# Minibinder variants against a bacterial DUF3168 domain-containing protein

A tyrosine in a loop stands out at this site on a bacterial DUF3168 domain-containing protein. The starting design, a 65-residue minibinder, surrounds it with side chains from its first strand and first helix, and also reaches across the neighboring target strands. All structures and binding outcomes described here are computational predictions, and none has been measured.

Target sequence: MDRELIKEAADEAGLPVCYAAWPPGGEPPMPYVAYRFSYSRSGAEGGIAYAPVETWQVELYSETKDQASERLLEAALCSRGWAVEKREYQHFDPYPYIQTIYIVTTVG

Starting binder sequence: SGSFILLNLRDPKGEHVQLVIDEDGREYPIPISEEEEEELIERLDELSNEEAFRVLMEAARRAEQ

Predicted complex (target, then binder):
Amino acid sequence: MDRELIKEAADEAGLPVCYAAWPPGGEPPMPYVAYRFSYSRSGAEGGIAYAPVETWQVELYSETKDQASERLLEAALCSRGWAVEKREYQHFDPYPYIQTIYIVTTVG
Amino acid sequence: SGSFILLNLRDPKGEHVQLVIDEDGREYPIPISEEEEEELIERLDELSNEEAFRVLMEAARRAEQ
């Protein structure tokens, strides 16, 4: 359910998108998106009720800081009413690139 | 409370690092393999939030030594 909606957000942003990972050697030119389910534990175990929470990581890959792609993807994700947090990781191996991860939280 | 997110920094070109993000937003790297991650998650599913978080924090501490 939410899997298709997340893919639609990347499509709306005009970005190539794949679930989990692109096949090795089959990656499109950056920028591109991969997304997957993230393991999480949430809600107070001593709380009144469980609110089942699903966490997704939506990963934007770019060779350099790509604010245009970020704005489009962020707008698409946020318009769906999910909680969205953003984290950015600079990688150098095997070559320099930026991984911008949107942590998307839904109630499943 | 023991709430956390296990963020997977899977590089499509080979690097695989887990980050535990606690409820305050702090990040703790746990550099484990994909196979180790799957085994770890299975064990965490048997634990309470607080117990699972402690297991992850101990792994993070051991990885730094």

That tyrosine is target Y39. Every edit is to the binder, and each variant is compared with the template, meaning the best design up to that point.

## 1. N49Y

N49Y ranks about level with the starting design. In the binder's second helix, N49 hydrogen-bonds to target R41 and to the backbone of G43, and its own backbone bonds to target E45. Tyrosine gives up these bonds and lies against target R41, S42 and G43. Elsewhere, binder G2 gains a backbone bond to G43, while binder I5 loses touch with target S40. The gains and losses may roughly cancel, and the template keeps N49.

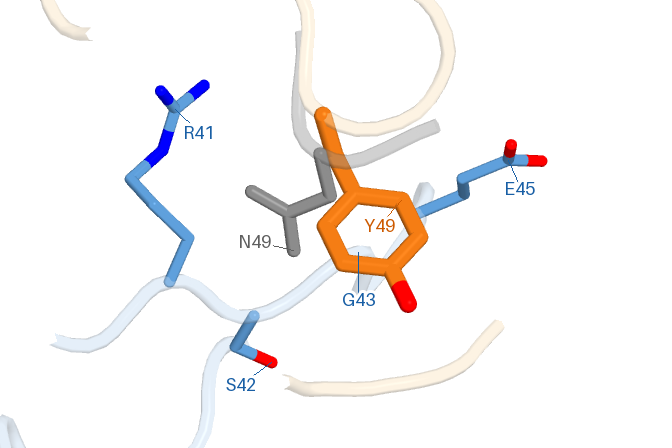
N49Y with target R41, S42, G43 and E45, showing the old side chain in gray, the new one in orange and target residues in blue. These views use one predicted model apiece and draw its polar contacts as dashes; the description keeps to bonds found in a majority of the models.

## 2. I41E

With I41E, the ranking is essentially unchanged. Binder I41, in the first helix, rests against target Y39, and glutamate keeps that contact, perhaps through the nonpolar part of its side chain. Binder D45 also gains a backbone hydrogen bond to Y39. The position appears to tolerate a charge without benefiting from it, and the edit is not kept.

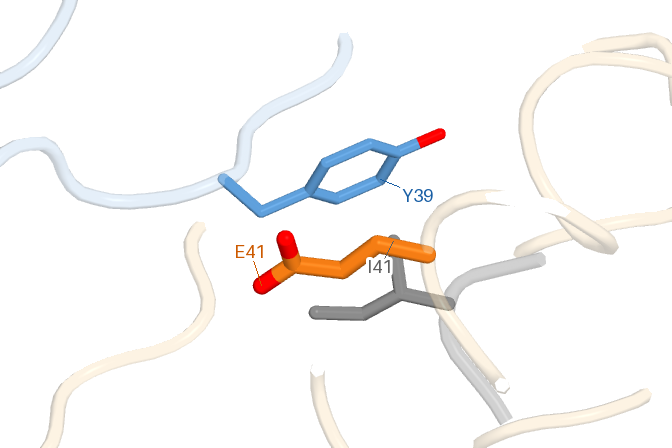
I41E beside target Y39.

## 3. I41Y

I41Y ranks higher and becomes the template. Like isoleucine, tyrosine contacts target Y39, and the backbone bond from binder D45 to Y39 appears again. Glutamate produced that bond too, so it is unlikely to explain the gain by itself. More plausibly, an aromatic ring offers Y39 a broader surface than either earlier side chain.

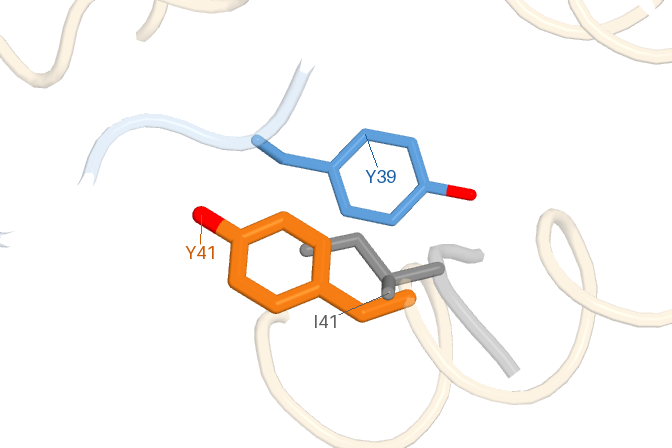
I41Y beside target Y39.

## 4. D45L

The D45L variant ranks far lower and is discarded. One helical turn beyond binder Y41, D45 touches target Y39 and hydrogen-bonds to it through both side chain and backbone. Leucine cannot make the side-chain bond, and the model no longer places the binder reliably. This suggests that Y39 needs a polar partner here as well as nonpolar cover around its ring.

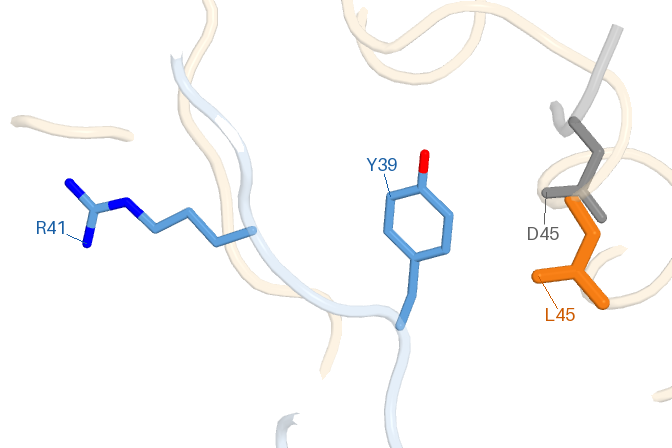
D45L with target Y39 and R41.

## 5. Y41W and L44Y

Together, Y41W and L44Y rank far below the template, which stays as it is. Both first-helix residues originally lean on target Y39, and the backbone of L44 bonds to target R41. No dependable arrangement of the complex emerges after the change. Enlarging two neighboring side chains may crowd Y39, although either edit alone could be responsible.

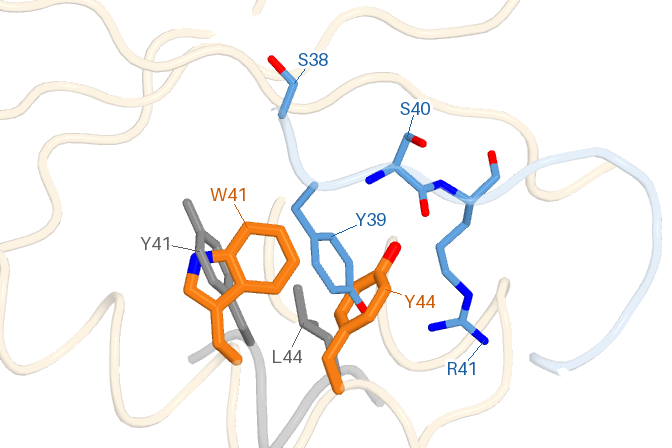
Y41W and L44Y laid onto the template's pose, with target S38, Y39, S40 and R41.

## 6. P12L and E27K

Pairing P12L with E27K lowers the ranking sharply, and neither is retained. In the template, binder loop residue P12 sits against target E27, Y61 and Y97. The binder's own E27, in its third strand, forms a salt bridge with target R87 and a hydrogen bond with Y89.

Lysine would put a positive charge beside that arginine, while leucine removes proline's restraint on the loop. The variant's position on the target is uncertain, and the two effects cannot be separated.

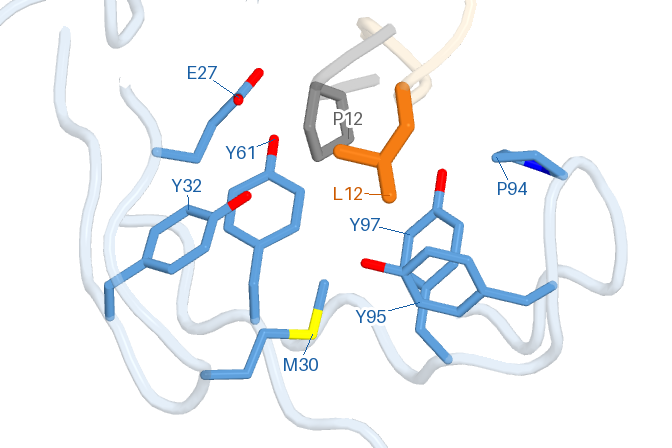
P12L with surrounding target residues, including E27, Y61, P94 and Y97.

## 7. L6H

L6H ranks much lower and is set aside. Binder L6, in the first strand, pairs with target Y39 backbone to backbone and also presses against it. Histidine could in principle keep the backbone bond, yet the model finds no convincing complex. Its polar, flat ring is probably a poor substitute for an aliphatic side chain here.

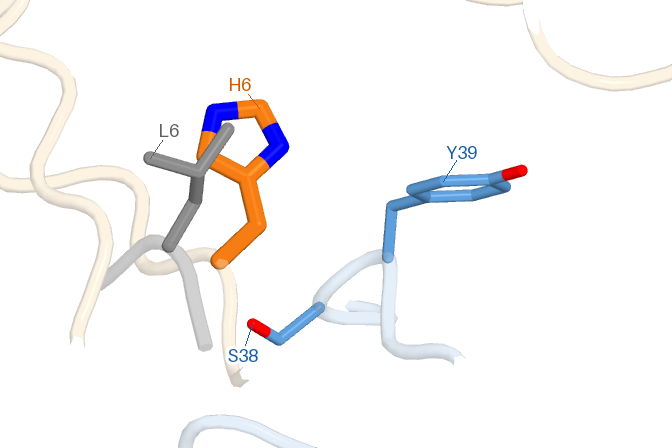
L6H with target S38 and Y39.

## 8. I5S and P12T

A variant carrying I5S and P12T falls far below the template and is dropped. Binder I5, in the first strand, covers target S40 and T55, while P12 meets target E27, Y61 and Y97. Serine offers less nonpolar surface and favors a strand less than isoleucine, and threonine frees the loop backbone. Either might explain why the docking becomes unreliable.

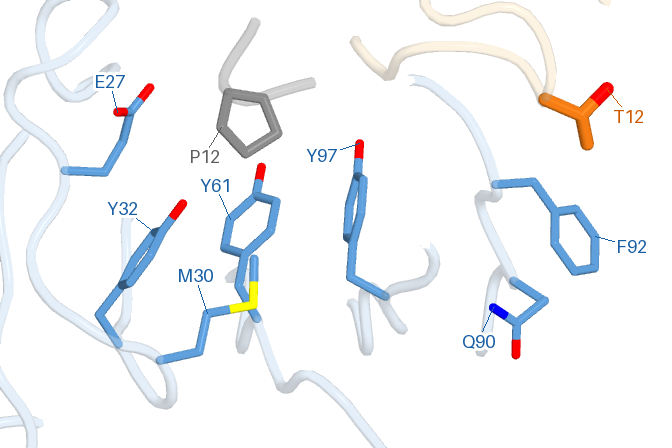
P12T in the variant laid onto the template's pose, with target residues including E27, Y61 and Y97.

## 9. S3D and E27R

S3D with E27R also ranks far lower, leaving the template unchanged. Binder S3, just before the first strand, touches target S42 and hydrogen-bonds to the backbone of G43. Aspartate introduces a charge there, while arginine reverses the charge of binder E27 opposite target R87. The model cannot settle on a placement. Repulsion from R87 would fit both this result and the E27K variant, but neither isolates it.

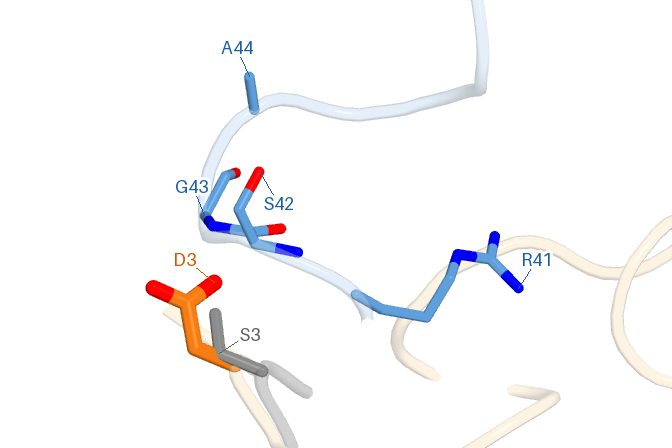
S3D in the variant laid onto the template's pose, with target R41, S42, G43 and A44.

## 10. F4E

On its own, F4E ranks far lower and is not kept. Binder F4, in the first strand, lies against target Y39 and R41 and pairs with the R41 backbone. Glutamate might seem a natural partner for arginine, but it yields no trustworthy complex. The phenyl ring, which can stack with both tyrosine and arginine, seems to matter more than an opposite charge.

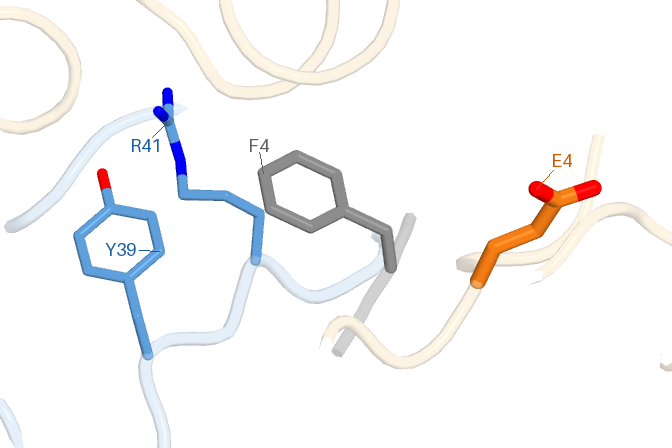
F4E laid onto the template's pose, with target Y39 and R41.

## 11. D11L

D11L ranks higher and is carried forward. At the end of the binder's first strand, the template's D11 only grazes target D93 and Y97. Leucine instead settles against target H91. Binder L9 shifts from target Y89 to E59, binder I5 loses its contact with S40, and the backbone of binder R10 loses its bond to target Y61.

The gain may come from replacing a poorly engaged charge, close to the like charge of D93, with a nonpolar side chain that meets the histidine ring.

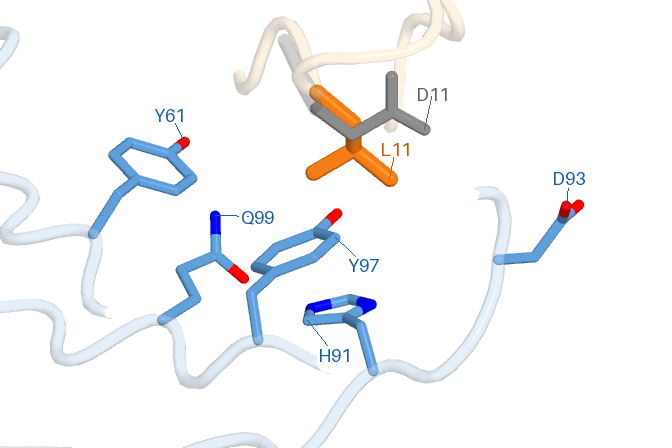
D11L with target Y61, H91, D93, Y97 and Q99.

## 12. F4L

Against the updated template, F4L ranks far lower, so F4 stays. Leucine preserves the hydrophobic character of the residue beside target Y39 and R41, but the binder's placement again becomes doubtful. Taken with F4E, this suggests that the position depends on the size or flat aromatic face of phenylalanine.

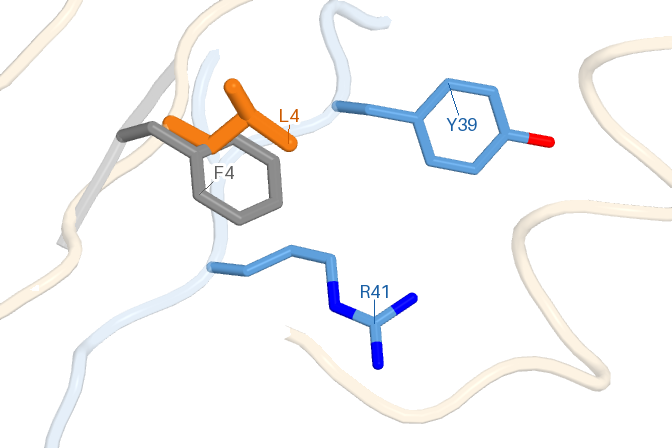
F4L with target Y39 and R41.

## 13. L9N and L44Y

The ranking drops steeply with L9N and L44Y, and both are discarded. In the first strand, binder L9 contacts target E59 and I101, and asparagine would bring a polar amide to that partly nonpolar patch. Tyrosine adds bulk where binder L44 meets target Y39. No well-defined complex is predicted. L44Y has now appeared in two much lower-ranking variants, but each time alongside another edit.

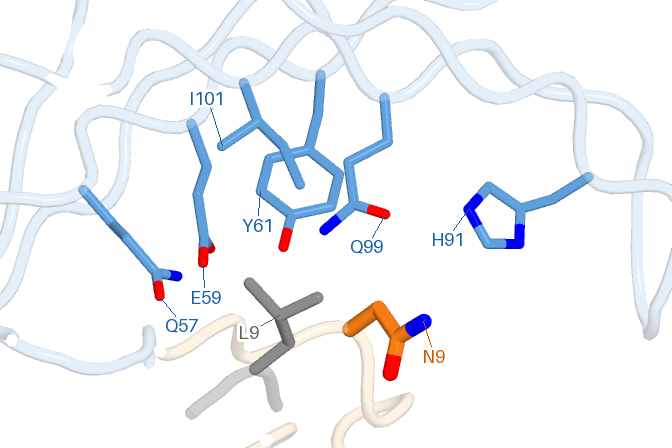
L9N with target residues including Q57, E59, H91 and I101.

## 14. L6I and N8A

The combination of L6I and N8A ranks higher, and both edits enter the template. At binder position 6, isoleucine keeps leucine's backbone pairing and side-chain contact with target Y39. Alanine at position 8 keeps the backbone bond to target Q57 but loses asparagine's contact with R36.

These contacts do not explain the improvement. Isoleucine's preference for strands could help, as could a smaller side chain near R36, but neither edit is tested alone.

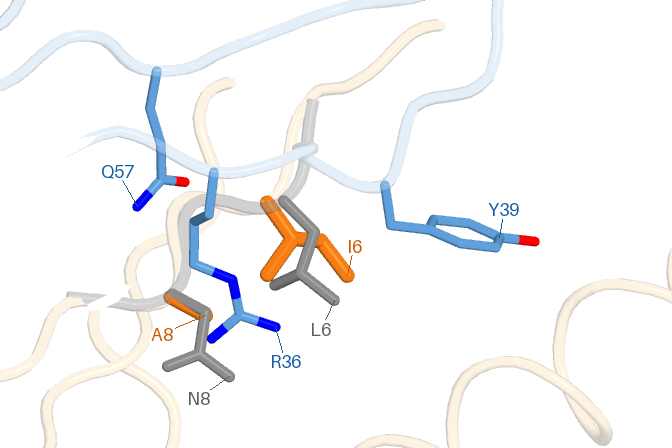
L6I and N8A with target R36, Y39 and Q57.

## 15. G25P and E27D

G25P combined with E27D ranks far lower and is not adopted. In the binder's third strand, the backbone of G25 bonds to target R87, while E27 forms a salt bridge with R87 and a hydrogen bond with Y89. Proline restricts the backbone and lacks an amide hydrogen. Aspartate keeps the negative charge but has a shorter reach. Either could disturb this edge of the interface, and the predicted docking is unreliable.

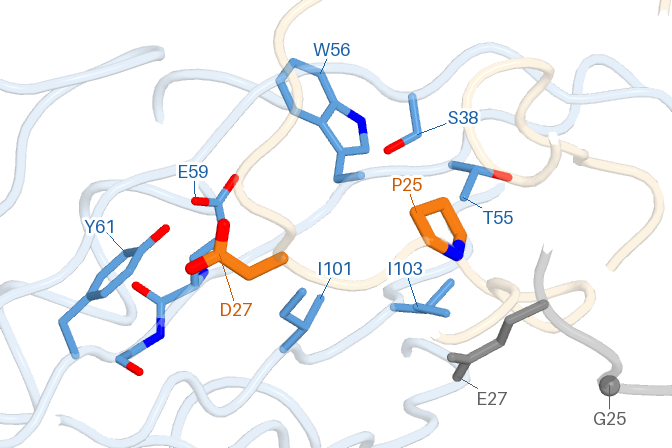
G25P and E27D laid onto the template's pose, with target residues including T55, E59, I101 and I103.

## 16. L7F and A8T

With L7F and A8T, the variant ranks far lower, and the template stands. In the first strand, phenylalanine keeps the contacts of binder L7 with target Q57 and I101 and adds Y89. Threonine keeps the backbone bond to Q57 and touches target R36.

Further along, binder L9 trades target E59 and I101 for Y89, binder R10 gains a backbone bond to target Q99, and binder P12 moves from target Y61 to P94. The larger side chains may push the strand out of its preferred seat, at a cost the new contacts do not repay.

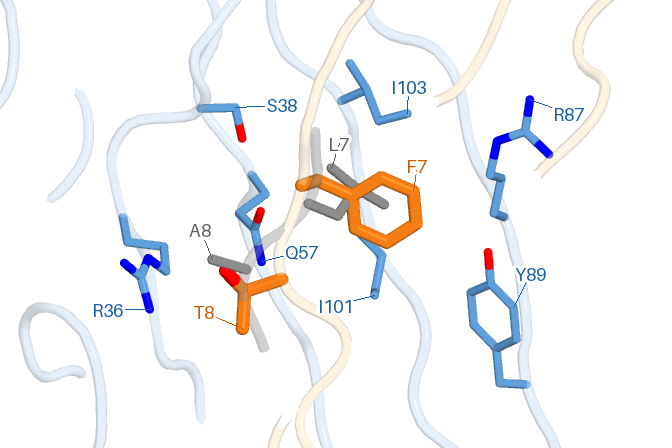
L7F and A8T with target residues including R36, Q57, Y89 and I101.

## The final design and what the target favors

The best design is variant 14, which carries L6I, N8A, D11L and I41Y. It ranks far higher than the starting design, and its interface is predicted with confidence.

Final binder sequence: SGSFIILALRLPKGEHVQLVIDEDGREYPIPISEEEEEELYERLDELSNEEAFRVLMEAARRAEQ

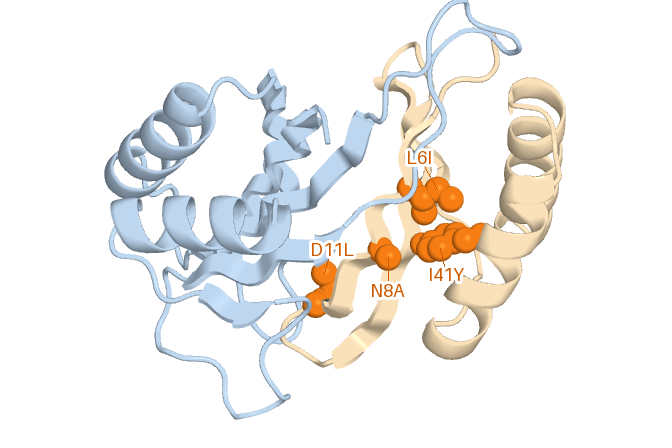
The whole final complex, with the target in pale blue, the binder in pale orange and the side chains that differ from the start as orange spheres.

The predictions favor a binder strand paired with the backbone of target Y39 and R41, with Y39 enclosed by well-matched side chains. These are phenylalanine at binder position 4, an aliphatic residue at 6, tyrosine at 41 and a hydrogen-bonding aspartate at 45, with L44 alongside. Single edits argue against glutamate or leucine at 4, histidine at 6 and leucine at 45. Position 49 is more tolerant, accepting asparagine or tyrosine.

Across the target's strands, the predictions favor leucine over aspartate at binder position 11, where it meets target H91. The best design also keeps nonpolar I5, L7 and L9 against target T55, Q57, E59 and I101, a small residue at 8, and P12 against target Y61 and Y97. Binder G25 and E27 engage target R87, with E27 also bonding to Y89. The evidence for these other positions comes from paired edits, so it supports caution rather than firm rules: avoid extra bulk at 7, 8 and 44, polar replacements at 5 and 9, loss of the proline at 12, and changes to the glycine and glutamate facing R87.